User: How can a nanobody grip a helical surface where hydrophobic side chains lie among positively charged arginines and lysines? The target is a TlpA family protein disulfide reductase from Pseudomonadota.

Target: MNLNSRKCLLILLLTLAVPNASALSKLAIGDIPPNYLGEDSEGLDVNLTDHKGKIVIISFWASWCAPCLKELPMLEDIQARLGKEKINVIAVNFKESRKQYRHIKRKLSALALTLTHDKRGLLGSKFGVEGIPHLFIVGRKGTLIYQSVGYGDSSRKKIVTILNQELSS

Starting nanobody: QVQLQESGGGLVQAGGSLRLSCAASGTTLSINPNGWYRQAPGKEREFVATIFRDGSTNYADSVKGRFTISRDNAKNTVYLQMNSLKPEDTAVYYCAVGPVLLDEDGYWGQGTQVTVSS

Computed backbone of the complex, before any changes:
């Protein structure tokens, strides 16, 4: 038994045995996401378990994020077309001050979305959010079925495809 | 080949009623989401109503309480009962079948004109 074969195997095992903390905190497809999503504008807790049997879209956003501000009206359109008996969109404001959040919330008051506030980024950390927009789709069984970072020309089509697949049962 | 044939449009006075029908072939409406959209001149096509595979329904706010979507699975036909019609309901009405969100990949009929006079 030669020492070189053991050293090569140990190097391989060491790289596999030292997991990255960021990778361990990242949600994967099929995971059950964190339940608590913050408080709504009336101060009531918003929880995934309140939406049993429905699709939940969770989007982390901020007022300075131009692609986020394009995503939110598109998500509201989807919610309006499907109805709140099928889908709920929860838009989580990410790491903005209470003053900034109140300001942008007033500007977005015409949108029929549930808004919550993650001032310190603690909710985002539990979801593995680092860049925004970061979108999560939770299926009717309560598990993650899709996630994406960023918003661009193909984003609506990808989201629509996932939703149609989930609802065609 | 999917084919959708709308019928039942026409001219009606405000406050009146019309019933639109959409007969489908090449697809089964009981297992595919289907619904109605409309397009007024110079406007984008807008959502009106959907009936889902499980029989549940959803309506645009502008038509809630006045319009009713229904489906006859034996006839493979979807209906839109339009009551208390208003001039702003004037449009070409399209039947559609396919994905729940009919952005690009659904099948559409040729449309039927509904005109509501005051």
């Amino acid at each position: 038994m030669n020492l070189n074969s053991r050293k090569c195997l140990l190097i391989l095992l060491l790289t596999l045995a030292v997991p990255n903390a960021s990778a361990l905190s990242k949600l994967a497809i099929g995971d059950i996401p964190p339940n608590y999503l913050g408080e709504d504008s009336e101060g009531l807790d918003v929880n995934l378990t309140d939406h049993k049997g429905k699709i939940v879209i969770i989007s982390f956003w901020a007022s300075w994020c131009a692609p986020c501000l394009k995503e939110l009206p598109m998500l509201e359109d989807i919610q309006a077309r499907l109805g709140k008996e099928k889908i709920n969109v929860i838009a989580v404001n990410f790491k903005e001050s209470r003053k900034q959040y109140r300001h942008i919330k007033r500007k977005l008051s015409a949108l029929a979305l549930t808004l919550t506030h993650d001032k310190r980024g603690l909710l985002g950390s539990k979801f593995g959010v680092e860049g925004i927009p970061h979108l999560f789709i939770v299926g009717r069984k309560g598990t993650l079925i899709y996630q994406s970072v960023g918003y661009g020309d193909s984003s609506r089509k990808k989201i629509v495809t996932i939703l149609n697949q989930e609802l065609s049962s | 080949q999917v084919q959708l044939q709308e019928s039942g449009g026409g001219l009606v006075q405000a406050g009146g009623s019309l019933r639109l029908s959409c007969a489908a072939s090449g697809t089964t409406l009981s297992i595919n989401p289907n619904g109605w959209y409309r397009q007024a001149p110079g406007k984008e096509r807008e959502f009106v109503a959907t009936i889902f595979r499980d029989g549940s329904t959803n309506y645009a706010d502008s038509v809630k309480g006045r319009f009713t979507i229904s489906r006859d699975n034996a006839k493979n036909t979807v209906y839109l009962q339009m009551n208390s019609l208003k001039p702003e309901d004037t449009a070409v009405y399209y039947c559609a079948v396919g994905p729940v969100l009919l952005d690009e990949d659904g099948y559409w009929g040729q449309g039927t004109q509904v005109t509501v006079s005051s």

Reply: It has to cover nonpolar surface without stranding charges away from water or a partner. Here the target presents I78, L82, V160 and L163 amid R81, K86, R156 and K157. Every binding verdict, like every structure, comes from prediction rather than measurement. Numbering is sequential along each chain, with no antibody scheme.

User: The first step changes the nanobody's I to D at position 31 and E to D at position 104. What happens?

Reply: I31 in CDR1 has no lasting target contact, and E104 in CDR3 only grazes the target's K157. Computed binding goes up, making this the working design. Neither aspartate holds a steady contact, so the contacts don't explain the gain.

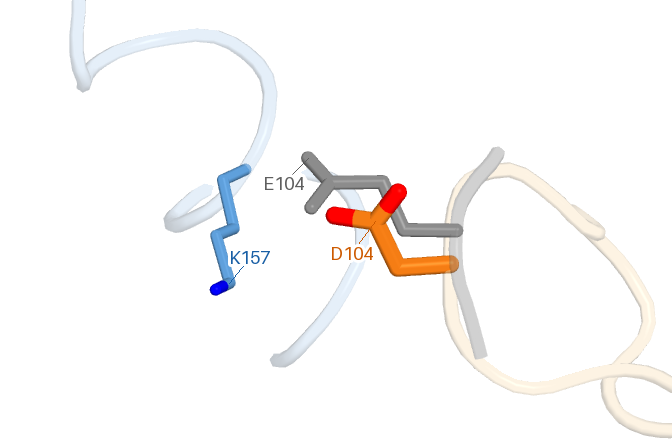
E to D at position 104 near target K157, with the old side chain gray, the new one orange and target residues blue. Here and below, any dashes link polar atoms that lie close in one sampled model; the description keeps to bonds found in a majority of the models.

User: What about L to H at position 101 and D to N at position 103?

Reply: In CDR3, L101 nestles against target I78, R81, L82, V160 and L163, while its backbone hydrogen-bonds to N164. D103 forms salt bridges with target R81 and R156. Predicted binding is far weaker, and no reliable pose emerges. Putting a polar ring among hydrophobic residues and removing a charge could each hurt.

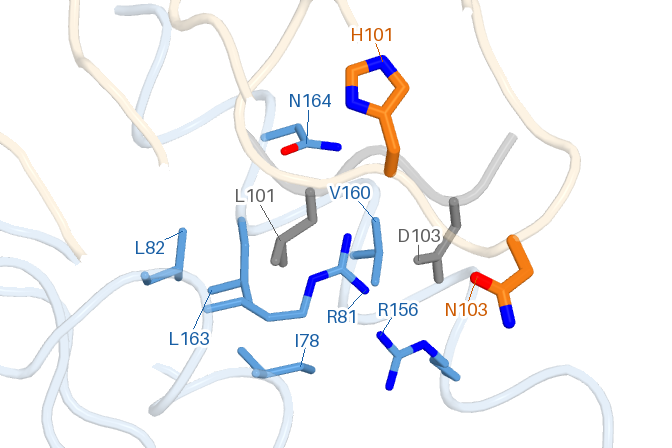
L to H at position 101 and D to N at position 103, overlaid on the earlier pose near target R81, L82 and R156.

User: And D to Y at both positions 103 and 105?

Reply: D103 has those salt bridges and touches target V160, whereas D105 has no regular partner. The variant underperforms badly in silico and cannot be placed with confidence. Lost charge pairing is a plausible cause, though the added bulk may matter too.

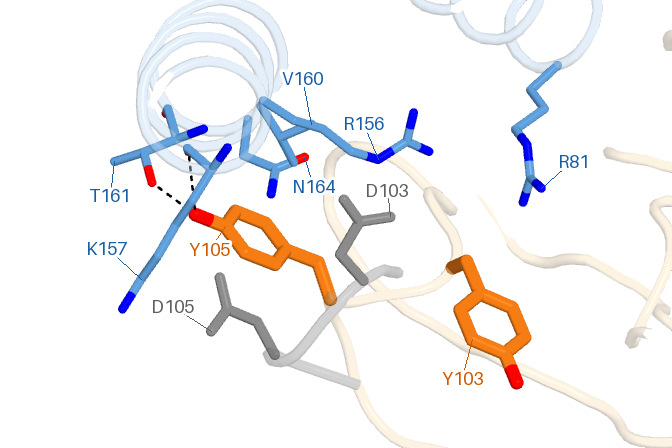
D to Y at positions 103 and 105, near target R81, R156 and N164.

User: P to D at position 33, with R to K at position 53?

Reply: P33 in CDR1 makes no consistent contact, and R53 in CDR2 hydrogen-bonds to the backbone of target S168. The pair is predicted to stabilize the complex and joins the working design. Neither new residue engages the target steadily, and some CDR3 contacts with target N164 and L167 disappear, leaving the improvement unexplained.

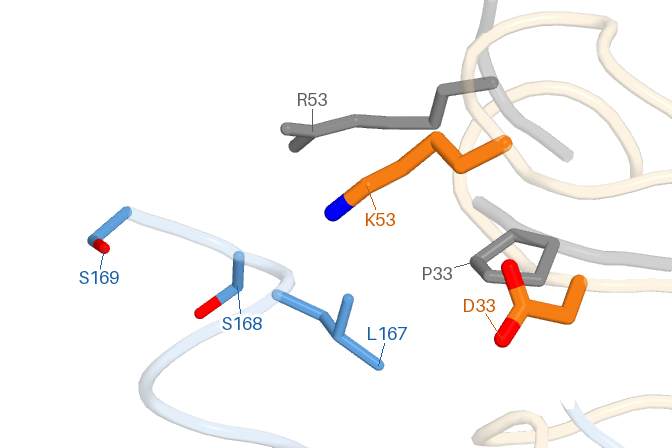
P to D at position 33 and R to K at position 53, with target L167, S168 and S169.

User: How about P to R at position 99 and L to F at position 101?

Reply: P99 now just brushes target N164, while L101 occupies the hydrophobic patch. Computed binding goes down, so both mutations are dropped. R99 reaches target N164 and S168, but F101 misses I78 and L163, and the binder's D103 loses its bridge to R81. A flat ring may fit the patch less well than leucine.

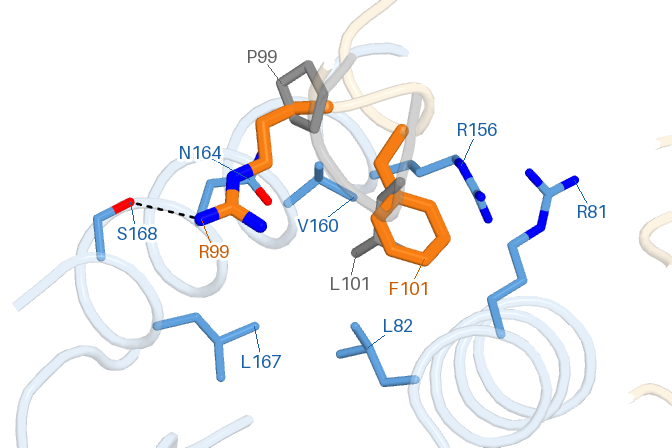
P to R at position 99 and L to F at position 101, near target L82, V160, N164 and S168.

User: What comes of V to G at position 100 and L to F at position 102?

Reply: V100 rests against target L82, and L102 has no stable contact. This is expected to be a much stronger binder and becomes the working design. The new residues themselves touch little, but the binder's F47 now meets target A80, while P99 and the L101 backbone regain target N164. Glycine may let the loop settle better, although this step cannot separate the mutations.

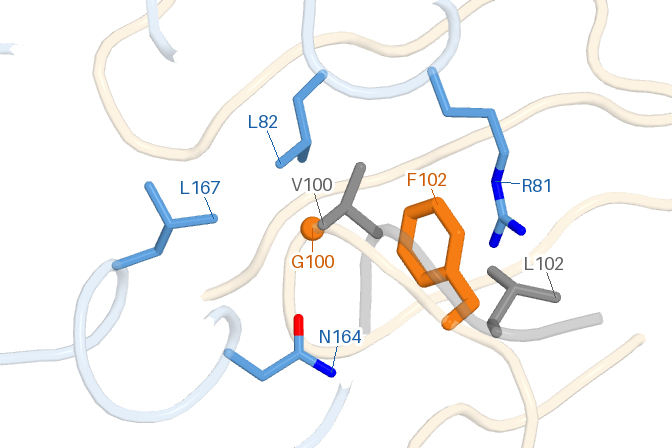
V to G at position 100 and L to F at position 102, near target R81, L82 and N164.

User: F to Y at position 52, plus F to W at position 102?

Reply: F52 in CDR2 lies against target L82 and K86, while F102 lacks a steady partner. The pair is predicted to destabilize the complex severely, and no trustworthy pose results. Burying a hydroxyl near L82 might be costly, or tryptophan might disturb CDR3.

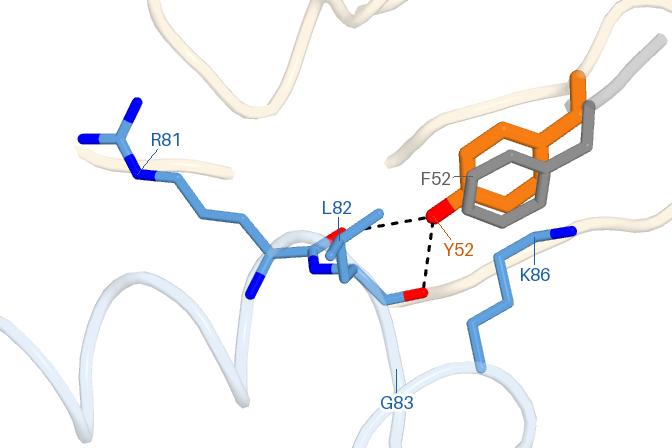
F to Y at position 52, beside target R81, L82, G83 and K86.

User: What about S to E at position 56 and D to A at position 103?

Reply: S56 in CDR2 hydrogen-bonds to target K86, and D103 pairs with target R81 and R156. Computed binding falls sharply, with the pose left uncertain. Alanine cannot make salt bridges, which probably contributes, but the glutamate may also be at fault.

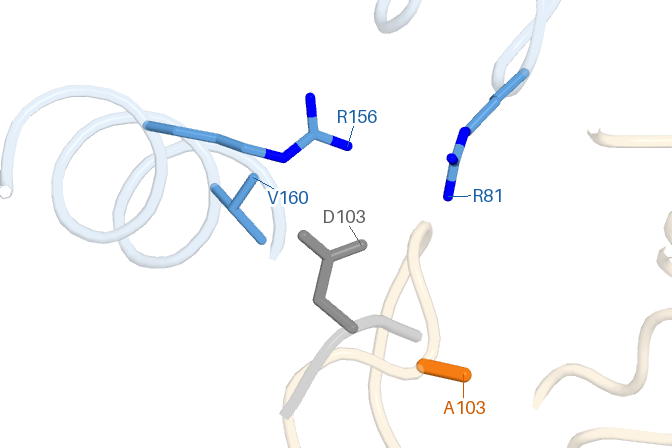
D to A at position 103, near target R81, R156 and V160.

User: Suppose the step is D to W at position 104 and D to L at position 105.

Reply: D104 skims target K157, and D105 now hydrogen-bonds to target N164. Predicted binding is much weaker. W104 leans on target K157 and V160, while L105 touches N164 without the hydrogen bond. The added nonpolar contact apparently fails to make up for losing a polar partner.

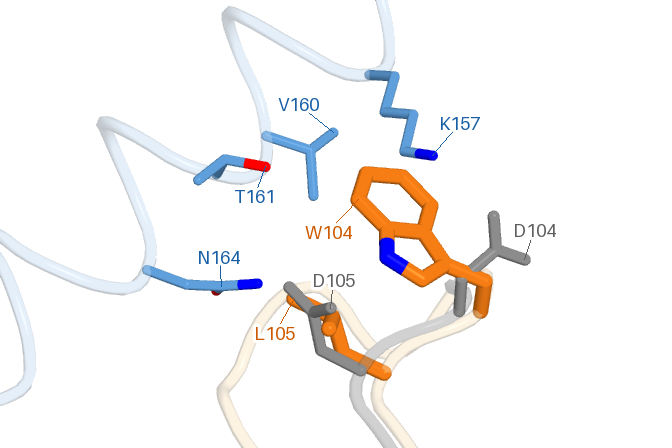
D to W at position 104 and D to L at position 105, near target K157, V160 and N164.

User: And F to L at position 52 with L to Y at position 101?

Reply: F52 covers target L82 and K86, and L101 spans the hydrophobic patch. The variant underperforms by a wide margin in silico. L52 keeps only K86. Y101 gains a hydrogen bond to target R156 but loses L163, and the binder's S56 and N58 lose bonds to target K86 and A80. Poorer hydrophobic fit likely outweighs the new polar contacts.

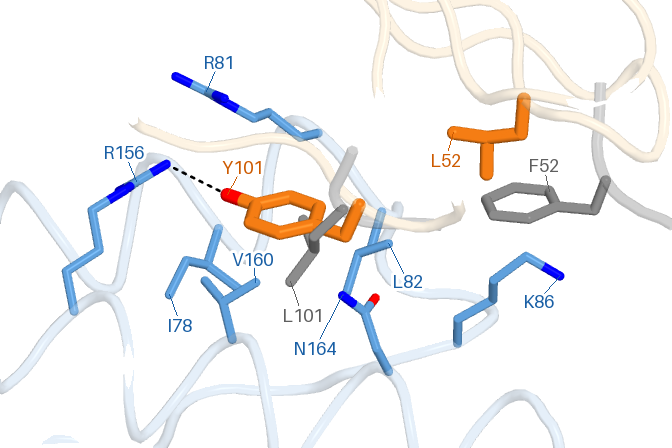
F to L at position 52 and L to Y at position 101, near target L82, K86 and R156.

User: P to R at position 99, together with G to L at position 100?

Reply: P99 sits against target N164, and G100 lightly touches target L82 and N164. This is expected to be a far weaker binder. R99 hydrogen-bonds to target N164 and S168, but L100 finds no steady partner, and the binder's L101 loses its backbone bond. Replacing proline and glycine may reshape the loop unfavorably.

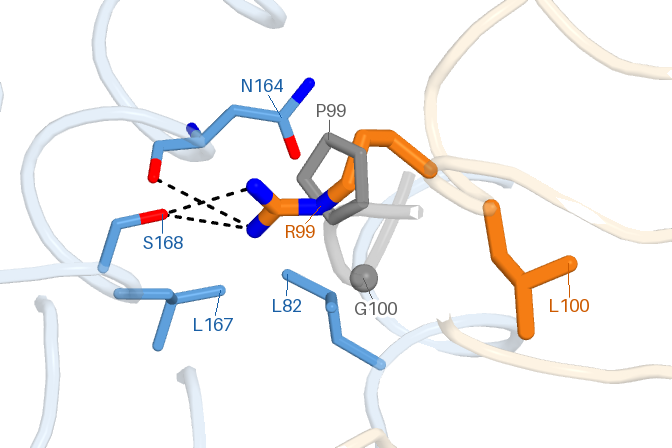
P to R at position 99 and G to L at position 100, near target L82, N164 and S168.

User: What follows from S to E at position 56 and P to T at position 99?

Reply: S56 bonds to target K86, and P99 contacts target N164. Computed binding drops steeply. The nanobody shifts, leaving E56 with no lasting contact and T99 scarcely reaching N164. An acid placed near a lysine need not form a salt bridge, though either mutation could be behind the loss.

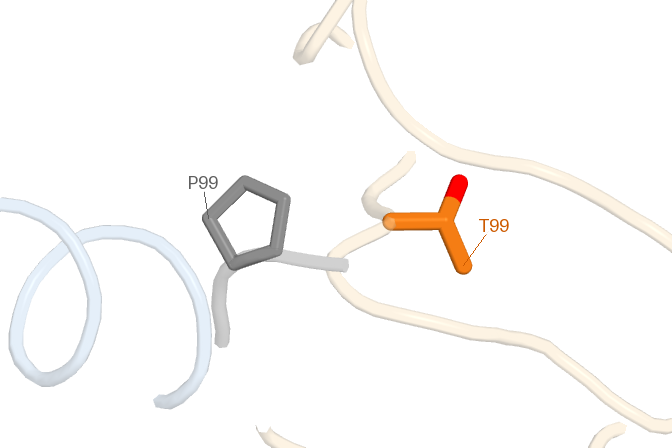
P to T at position 99, with the old binder overlaid on the new pose.

User: G to F at position 100 and L to I at position 101?

Reply: G100 only grazes the target, whereas L101 reaches across the patch from I78 to L163. These mutations are predicted to destabilize the complex greatly. F100 picks up target L82 and L167, but I101 loses I78 and R81. Branching nearer the backbone may spoil the fit, as may bulk at position 100.

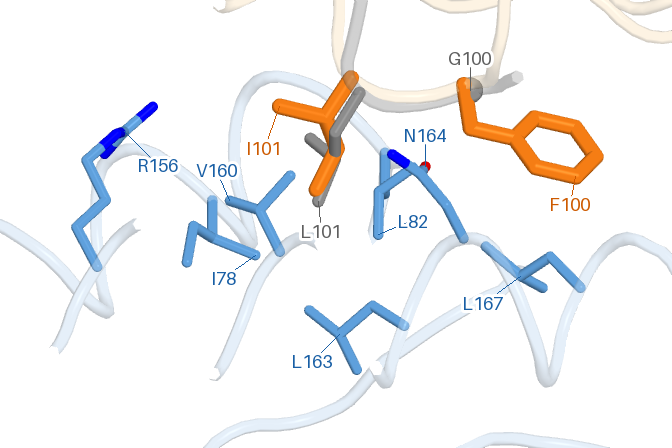
G to F at position 100 and L to I at position 101, near target I78, L82 and L167.

User: How about L to W at position 101 and D to Y at position 103?

Reply: L101 fills the patch, with D103 bridging to target R81 and R156 alongside. Predicted binding is far weaker. W101 touches the same target residues as leucine did, and the binder's F102 gains contacts, but Y103 holds none steadily. The missing salt bridges are a likely cause, though tryptophan's size could contribute.

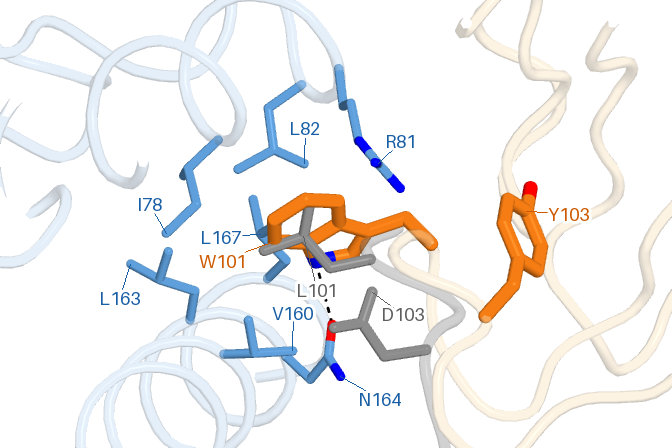
L to W at position 101 and D to Y at position 103, near target I78, R81, L82 and V160.

User: And D to W at position 104 with D to Q at position 105?

Reply: D104 brushes target K157, and D105 hydrogen-bonds to target N164. Computed binding is essentially unchanged, so the working design stays. W104 again lies against target K157 and V160, while Q105 preserves the hydrogen bond. Only position 105 distinguishes this from the much poorer variant with W104 and L105, suggesting that a polar partner for N164 matters.

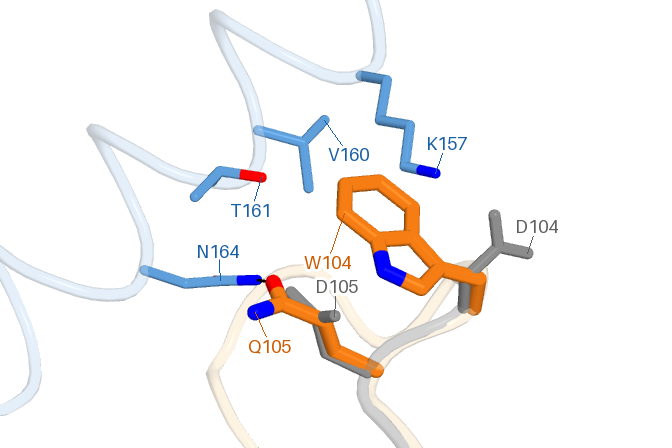
D to W at position 104 and D to Q at position 105, near target K157, V160 and N164.

User: Which design comes out best overall?

Reply: The working design carrying D31, D33, K53, G100, F102 and D104 far outperforms the start in silico, and its interface is predicted with confidence.

Final nanobody: QVQLQESGGGLVQAGGSLRLSCAASGTTLSDNDNGWYRQAPGKEREFVATIFKDGSTNYADSVKGRFTISRDNAKNTVYLQMNSLKPEDTAVYYCAVGPGLFDDDGYWGQGTQVTVSS

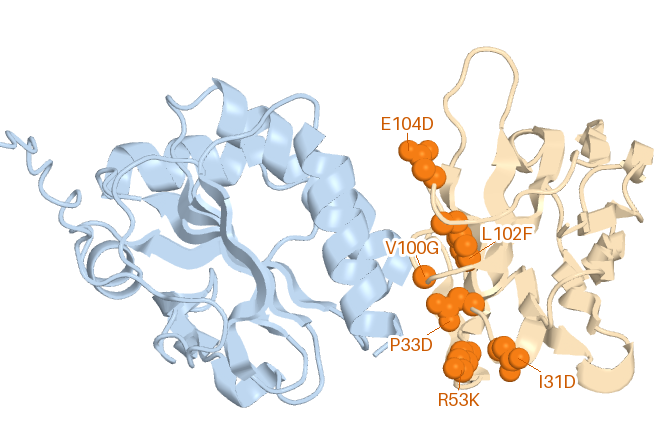
The whole final complex, with the target pale blue, the binder pale orange and side chains that differ from the start as orange spheres.

User: What does this target want from a binder?

Reply: The predictions favor leucine at binder position 101, set among target I78, L82, V160 and L163, and aspartate at 103, paired with target R81 and R156. Around them, they favor P99, a small G100 and a hydrogen-bonding side chain at 105 facing target N164.

In CDR2, the aromatic F52 covers target L82 and K86, the acidic D54 and small polar S56 engage K86, and N58 bonds to the target backbone at A80 and R81. The framework aromatics Y37 and F47 also rest against target R81.

The predictions argue against polar, aromatic or differently branched replacements at 101, removing the charge at 103, leucine at 105, and disturbing positions 52, 56, 99 or 100. Because mutations come in pairs, most of these individual preferences are inferences. The retained mutations all make little direct contact, so the favored approach is to preserve the central side chains and vary the loop residues around them.